# Tuning a nanobody against a Methylobacterium acyltransferase

The starting design was a 125-residue nanobody set against a toxin-activating lysine-acyltransferase from Methylobacterium, possibly one domain of that protein. All structures and binding outcomes here came from computational prediction, not experiment.

Target sequence: MIETMADAAISSDLKLVQLPDANTAVGLAVRFMSGRTAYAELPFGSWSSAICNQVGRGHYAFVTDNTDKVVGYAGWAMTPEAKAEAWADQGVELSDAECREGDCLIMNTWIADTPAVHRFLVDAVRAGARDKKTIYFRRVYDDGRRRVVRIAVNEFVTGHLERNVEAALSAATQDAPLYNH

Starting nanobody: EVQLVESGGGLVQPGGSLRLSCAASGFYGLINVIAWFRQAPGKEREGVSGINTGDGSTYYADSVKGRFTISSDNAKNTVYLQMNSLRPEDTAVYYCARLLVLSRNPLIIEDYGYWGKGTLVTVSS

The two are predicted to dock like this:
Amino acid sequence: MIETMADAAISSDLKLVQLPDANTAVGLAVRFMSGRTAYAELPFGSWSSAICNQVGRGHYAFVTDNTDKVVGYAGWAMTPEAKAEAWADQGVELSDAECREGDCLIMNTWIADTPAVHRFLVDAVRAGARDKKTIYFRRVYDDGRRRVVRIAVNEFVTGHLERNVEAALSAATQDAPLYNH
Amino acid sequence: EVQLVESGGGLVQPGGSLRLSCAASGFYGLINVIAWFRQAPGKEREGVSGINTGDGSTYYADSVKGRFTISSDNAKNTVYLQMNSLRPEDTAVYYCARLLVLSRNPLIIEDYGYWGKGTLVTVSS
Repeated sequence: MIETMADAAISSDLKLVQLPDANTAVGLAVRFMSGRTAYAELPFGSWSSAICNQVGRGHYAFVTDNTDKVVGYAGWAMTPEAKAEAWADQGVELSDAECREGDCLIMNTWIADTPAVHRFLVDAVRAGARDKKTIYFRRVYDDGRRRVVRIAVNEFVTGHLERNVEAALSAATQDAPLYNH
Repeated sequence: EVQLVESGGGLVQPGGSLRLSCAASGFYGLINVIAWFRQAPGKEREGVSGINTGDGSTYYADSVKGRFTISSDNAKNTVYLQMNSLRPEDTAVYYCARLLVLSRNPLIIEDYGYWGKGTLVTVSS
């Protein structure tokens, strides 16, 4: 297997990182996000609650560079298909308990400071989510409209589908507001 | 909460075999590596073998290549270490652990958090 660091020759300076202390991870995530325009305009309790839940479930990863600076963050939920579809189609809010396990991956939070970090995260999701059926993203447009993008994971492995995934992730995560799950 | 529980240790004669199990719960994400470490009396804890449960990639210390096989059963959230051709120098407490920092070498002990309590393997005639 080309490892999760399969593009290490291209992205050798990047690492996926979780922290052993959940409170430290939440603090680091809040520090990383709080200066960004999209998050500064949202109620702190709303987006910080989502982060606490993601970190508490272990459904998160930082990306750090070779100086250990945080340059990216991904946070997600795992849920059975029926609940993912209710969330996607009807806007049903999922509780923290409903986000713990399942064969579908909902990518709630996706921050990448550079195109290289973005590609590193895409490769990490490809490697780490092979046992999932579907990956879901919520795109939020300037006029407040929301659309859910669905990507079948078995198609996610091929290079042909990579451009579709990257476009969907980029559209869904361009400093988009976090939504509580 | 991440929990790791080892089992399968015991007393075995040189040349014998044992299979260790690591039951892992609460483990979901993009960093999906579980590894076995061991600590012999008076020695530092060292990496033995690791597996990425997401893609099946495996890693082995040079001292165990060809004798030990790591595998996973994702339906049971369990990682196994099949230890064959055991030697007295394999005597140690064996720990399973979850990787927190994904780098090129997944057997670097400092990259692991969440440790099991260990299971004793004794290879003695």

Residues are numbered sequentially along each chain, not by an antibody scheme.

The nanobody gripped with two loops. In CDR3, Leu100 and Leu102 made backbone hydrogen bonds with target Gln18 and Leu16, at the end of a strand. Leu100 also lay against target Gln18 and Pro20, and Leu102 against Leu16. Binder Val101 touched target Val17, and binder Arg98 hydrogen-bonded to Gln18.

In CDR1, Leu30 rested on target Trp76, Ala124 and Val125, a hydrophobic patch between strand and helix. Binder Ile31 met target Leu16 and Val17, and binder Asn32 bonded to the backbone of target Gly128.

Each round placed two mutations in the nanobody and compared the result with the template, the best design so far.

## Round 1: Leu99Ala and Pro106Arg

These CDR3 mutations were predicted to improve binding, and the variant became the template. Neither position held a stable target contact before or after, and binder Leu30 lost its contact with target Ala124. The contacts do not explain the gain, though a change in loop shape might.

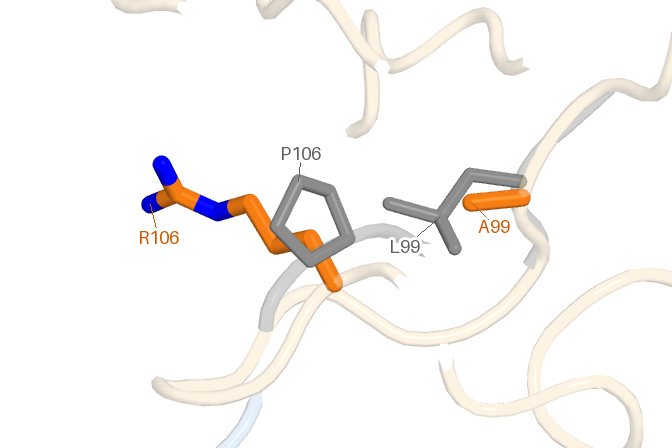
Pro106Arg and Leu99Ala, with no target residue close enough to draw; close-ups show old side chains in gray, new ones in orange and target residues in blue. Dashes in these pictures mark polar contacts in a single prediction; the text follows the consensus of the predictions, so the two can differ.

## Round 2: Leu30Tyr and Ser103Arg

The pair came out far behind in the prediction and was discarded. Leu30 had rested on target Trp76 and Val125, and Ser103 on target Lys15. The variant had no reliable placement, so its contacts are unknown. Tyrosine may have crowded the patch, or arginine may have been repelled by the lysine.

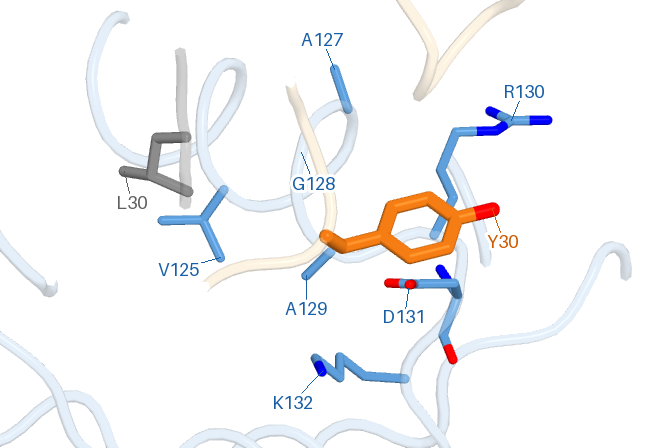
Leu30Tyr, laid onto the earlier pose, near target Val125, Gly128 and Asp131.

## Round 3: Leu30Pro and Leu100Lys

The modelled interface deteriorated sharply, leaving no trustworthy pose, and the template stayed. Both gripping loops had lost a leucine. Proline restricts the backbone and has less reach toward target Trp76, while lysine brings charge to a position that had lain on target Pro20. Either could have been responsible.

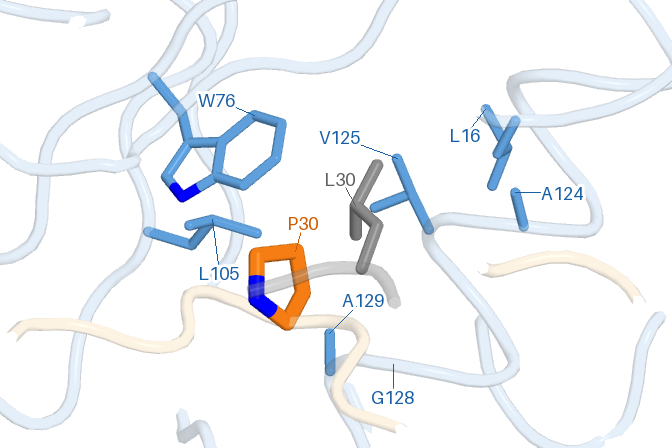
Leu30Pro with target Trp76, Leu105 and Val125.

## Round 4: Leu30Lys and Leu102Val

Predicted binding was severely impaired, and neither mutation was kept. With no dependable pose, the reasons are conjecture. Lysine could have put a charge into the greasy patch at target Trp76. Valine suits strand pairing, but may have been too short to cover target Leu16 as Leu102 had.

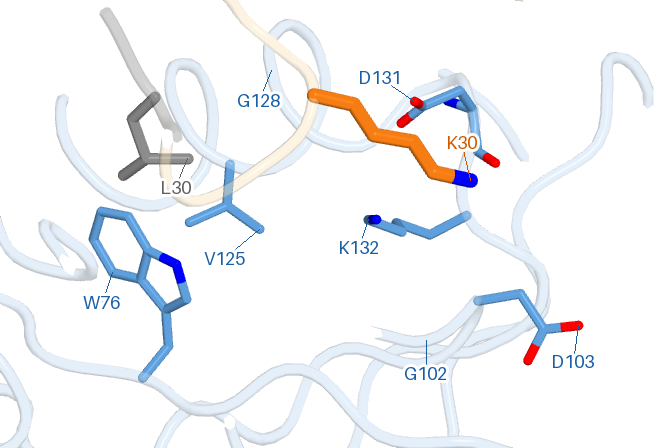
Leu30Lys, laid onto the earlier pose, near target Trp76, Val125 and Asp131.

## Round 5: Tyr28Met and Arg104Ile

This variant fell far behind in the prediction, could not be placed with confidence and was dropped. Tyr28 in CDR1 had only grazed target His59, Met78, Asp131 and Lys132. Arg104 in CDR3 had brushed target Ile10 and Ser12. Such light contacts do not account for so large a loss.

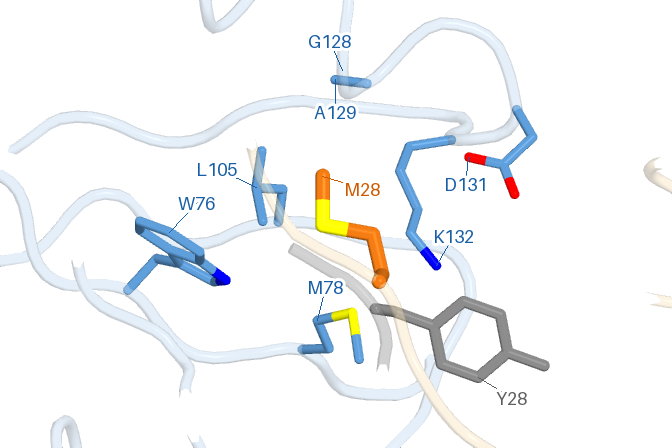
Tyr28Met with target Met78, Asp131 and Lys132.

## Round 6: Leu30Ile and Leu100Asn

The modelled interface worsened greatly, with no clear docking, so the template was unchanged. Isoleucine preserved the hydrophobic character facing target Trp76 but branches closer to the backbone. Asparagine could in principle keep the backbone bond to target Gln18, yet offers little nonpolar surface to Pro20.

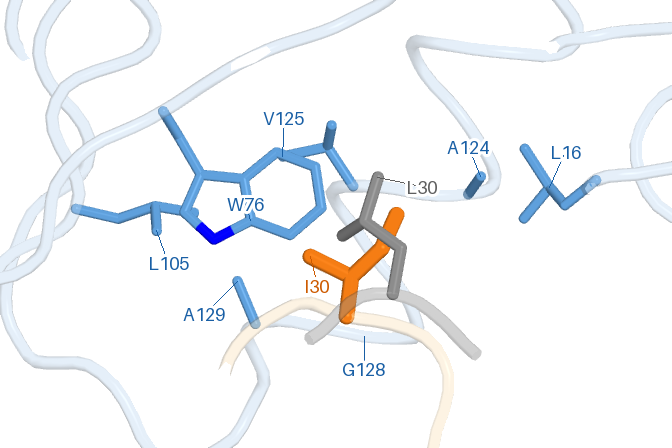
Leu30Ile, laid onto the earlier pose, near target Trp76, Ala124 and Val125.

## Round 7: Tyr28Lys and Leu30Ile

The pair came out about level in the prediction and was not adopted. The pose shifted. Where Tyr28 had been peripheral, Lys28 lay against target Arg57 and made a backbone hydrogen bond to target His59. Ile30 kept target Trp76 and exchanged Val125 for Met78 and Gly128.

Binder Ile31 moved from target Leu16 and Val17 to Ala124. Binder Leu102 gained target Gln18, and binder Ser103 bonded to the Leu16 backbone. Since Ile30 was tolerated here, Leu100Asn is the likelier cause of the round 6 result, although Lys28 may have compensated.

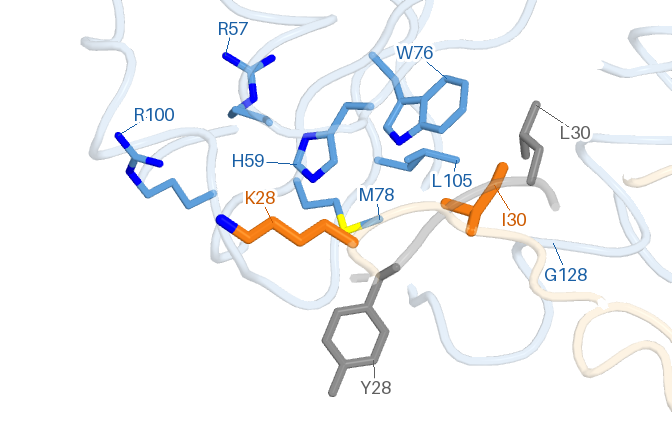
Leu30Ile and Tyr28Lys with target Arg57, His59, Trp76 and Met78.

## Round 8: Leu30Val and Leu102Gln

These mutations were predicted to impair binding heavily and were set aside. No credible pose emerged. Valine shortened the side chain reaching for target Trp76, and glutamine put a polar group where leucine had met target Leu16. Hydrophobic packing may have suffered at either site.

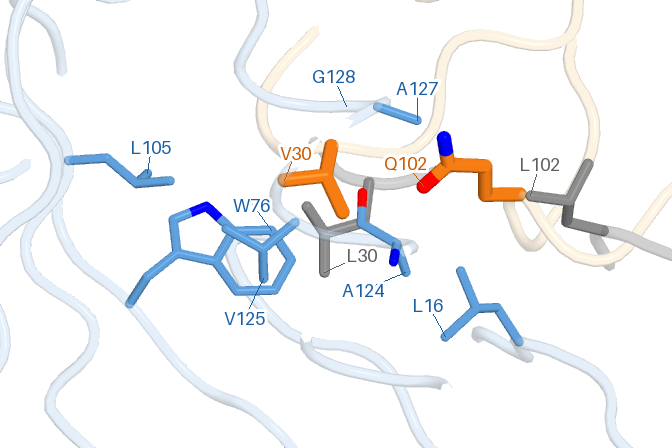
Leu30Val and Leu102Gln, laid onto the earlier pose, with target Leu16, Trp76 and Val125.

## Round 9: Gly54His and Leu100Ile

The prediction put this variant far behind, its position unresolved, and the template stood. Gly54 in CDR2 had skimmed target Ala127 and Arg130, where a histidine might not fit. Alternatively, isoleucine's different branching may have spoiled the fit against target Gln18 and Pro20.

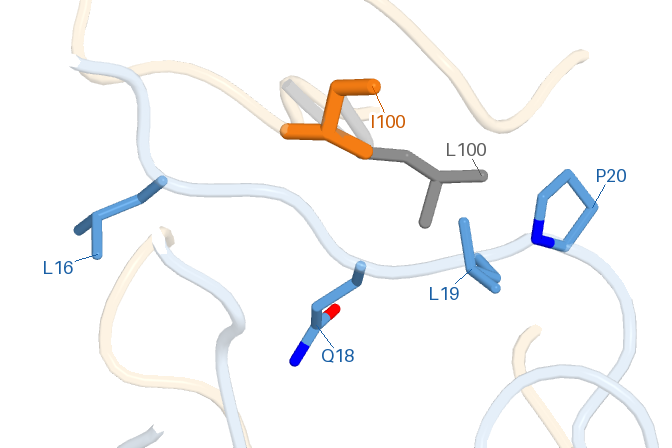
Leu100Ile with target Leu16, Gln18, Leu19 and Pro20.

## Round 10: Leu30Ala and Asn32His

The modelled interface deteriorated badly, and this CDR1 pair was rejected without a convincing pose. Alanine removed most of the side chain that had met target Trp76 and Val125. Asn32 only brushed target Gly128 in the template, but a histidine ring might have crowded that helix.

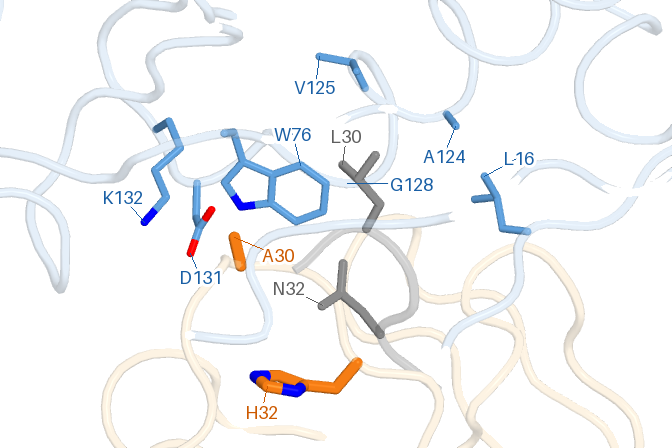
Leu30Ala and Asn32His, laid onto the earlier pose, with target Trp76, Val125 and Gly128.

## Round 11: Gly29Val and Leu102Pro

Predicted binding dropped steeply, no reliable pose remained, and the template was retained. Gly29 had sat close to target Trp76 and Gly128, perhaps leaving little room for valine. Proline lacks a backbone amide hydrogen, so it could have broken the pairing between position 102 and target Leu16.

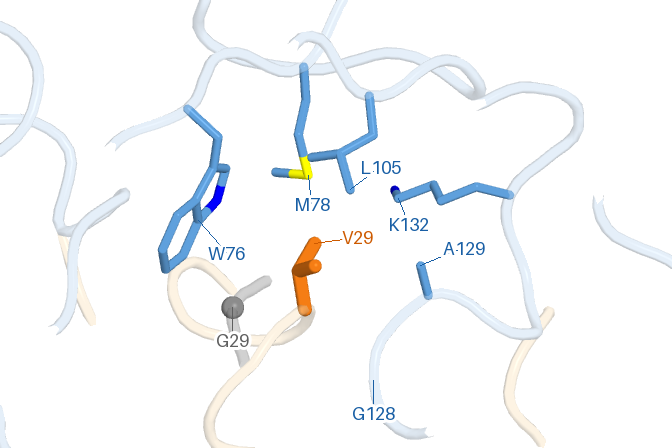
Gly29Val with target Trp76, Met78 and Gly128.

## Round 12: Asp55Tyr and Ser103Pro

Predicted binding was essentially unchanged, and the mutations were not carried forward. Asp55 in CDR2 had grazed target Ala127 and Arg130; in a shifted pose, Tyr55 settled on Ala127. Pro103 touched target Lys15, as serine had. Both positions seemed to allow some variation, unless their effects cancelled.

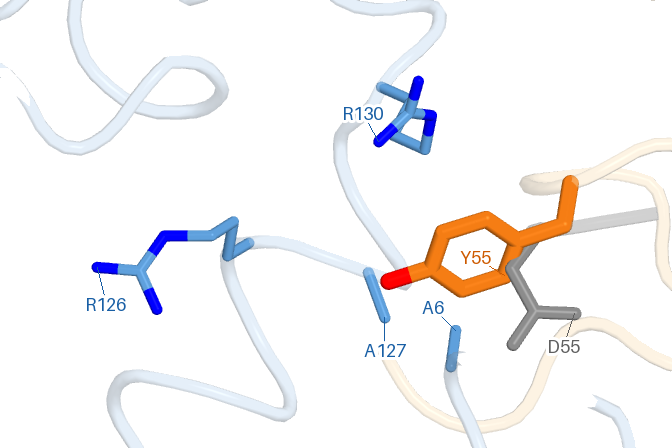
Asp55Tyr with target Arg126, Ala127 and Arg130.

## Round 13: Ser103Ala and Arg104Tyr

The variant finished far behind in the prediction, with no secure placement, and was discarded. Ser103 had met target Lys15, and Arg104 had hardly reached target Ile10 and Ser12. Because position 103 had accepted proline, suspicion leans toward Tyr104, but these contacts offer no clear explanation.

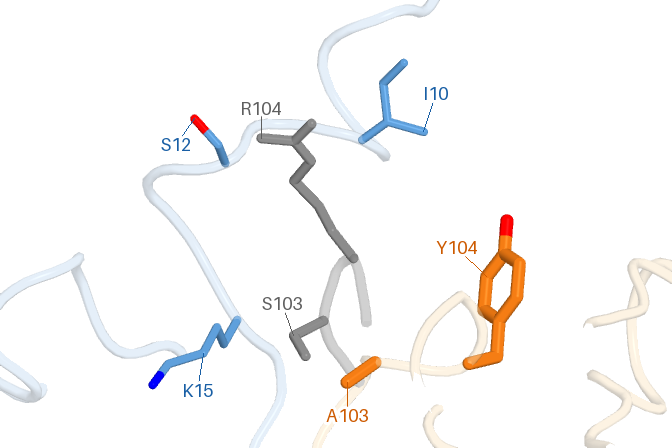
Arg104Tyr and Ser103Ala, laid onto the earlier pose, with target Ile10, Ser12 and Lys15.

## Round 14: Tyr28Phe and Arg104Ser

The modelled interface improved, and this variant became the template. Of the target residues that Tyr28 had grazed, Phe28 kept only His59, while Ser104 made no lasting contact.

The pose shifted, and binder Leu30 gained target Met78, Leu105 and Gly128. Binder Ile31 lost target Leu16 and Val17, and binder Val101 lost Lys15. Fuller burial of Leu30 may explain the gain, but neither mutation can be credited alone.

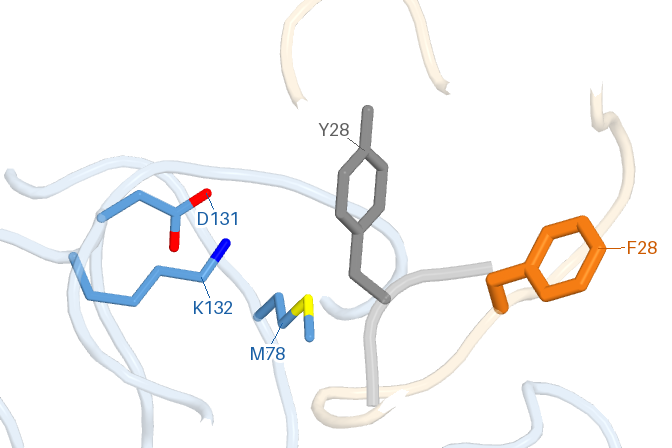
Tyr28Phe with target Met78, Asp131 and Lys132.

## Round 15: Ile34Phe and Ser104Asn

The pair was predicted to impair binding greatly, gave no dependable pose and was dropped. Neither Ile34 in CDR1 nor Ser104 had a persistent target contact, so the cause was probably indirect. A larger residue at 34 might have disturbed the packing beneath the nanobody's loops.

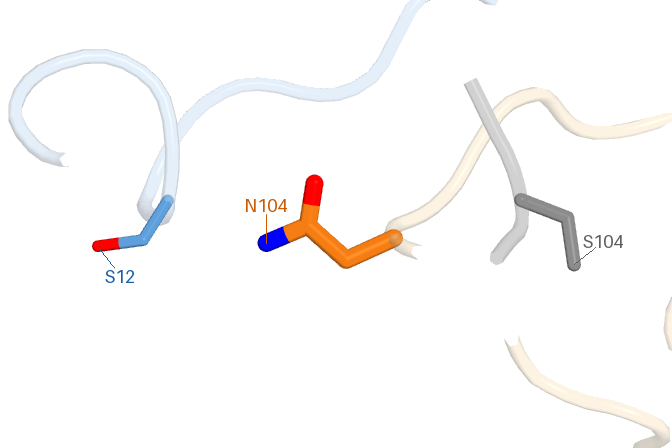
Ser104Asn, laid onto the earlier pose, near target Ser12.

## Round 16: Phe28Tyr and Gly56Val

This variant came out ahead in the prediction and became the template. Phe28 had brushed target His59, and Gly56 in CDR2 had brushed target Arg130. Neither replacement held a stable contact, and binder Asp55 lost its backbone hydrogen bond to Arg130. The contacts leave the gain unexplained. With tyrosine restored, Phe28 was evidently not required for the predicted improvement over the start.

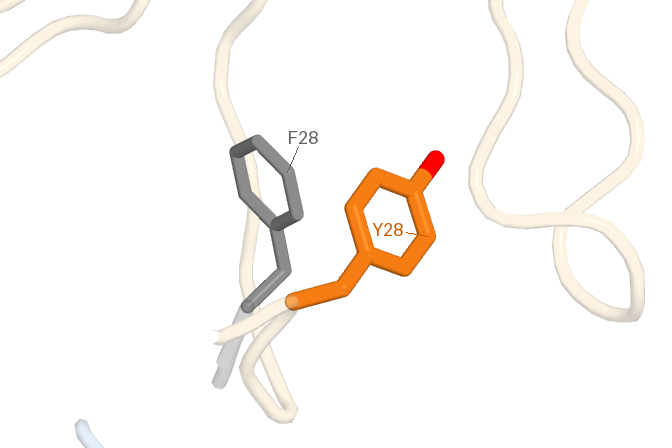
Phe28Tyr, with no target residue close enough to draw.

## The resulting design

The round 16 variant was the best overall, carrying Gly56Val, Leu99Ala, Arg104Ser and Pro106Arg. It was predicted to bind far better than the starting design, though confidence in its interface was only moderate.

Final nanobody: EVQLVESGGGLVQPGGSLRLSCAASGFYGLINVIAWFRQAPGKEREGVSGINTGDVSTYYADSVKGRFTISSDNAKNTVYLQMNSLRPEDTAVYYCARALVLSSNRLIIEDYGYWGKGTLVTVSS

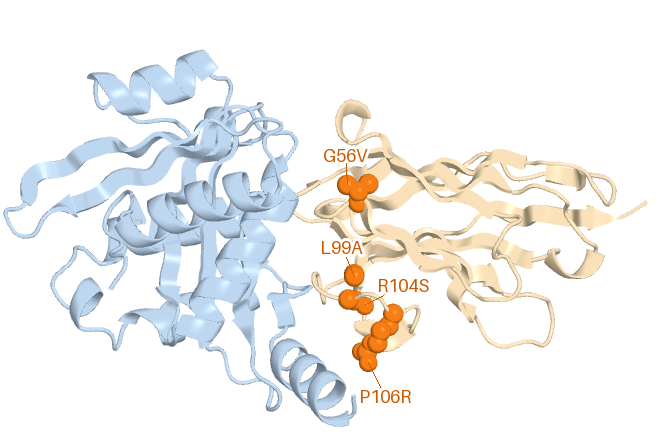
The final complex, with the target in pale blue, the binder in pale orange and side chains that differ from the start as orange spheres.

## What the target wants

The predictions favored two anchors. The first was a medium-sized aliphatic side chain at binder position 30, where leucine finally lay among target Trp76, Met78, Leu105, Gly128 and Ala129. Isoleucine was tolerated in one pairing. Alongside it, binder Phe27 rested on target Arg57 and Gly58, and Ile31 on target Ala124.

The second was an extended CDR3, with Leu100 and Leu102 pairing their backbones with target Gln18 and Leu16 and covering Pro20 and Leu16 with their side chains. Binder Arg98 and Ser103 added hydrogen bonds to target Gln18 and the Leu16 backbone, and Val101 met target Lys15.

The predictions argued against replacing Leu100 or Leu102, and against small, charged, aromatic or proline residues at 30. At 104 they favored serine, while variants with isoleucine, tyrosine or asparagine fell far behind. Mutations always came in pairs, so these preferences remain inferences. None of the retained mutations held a stable target contact, which suggests that the predictions favored preserving the anchors and adjusting the loops around them.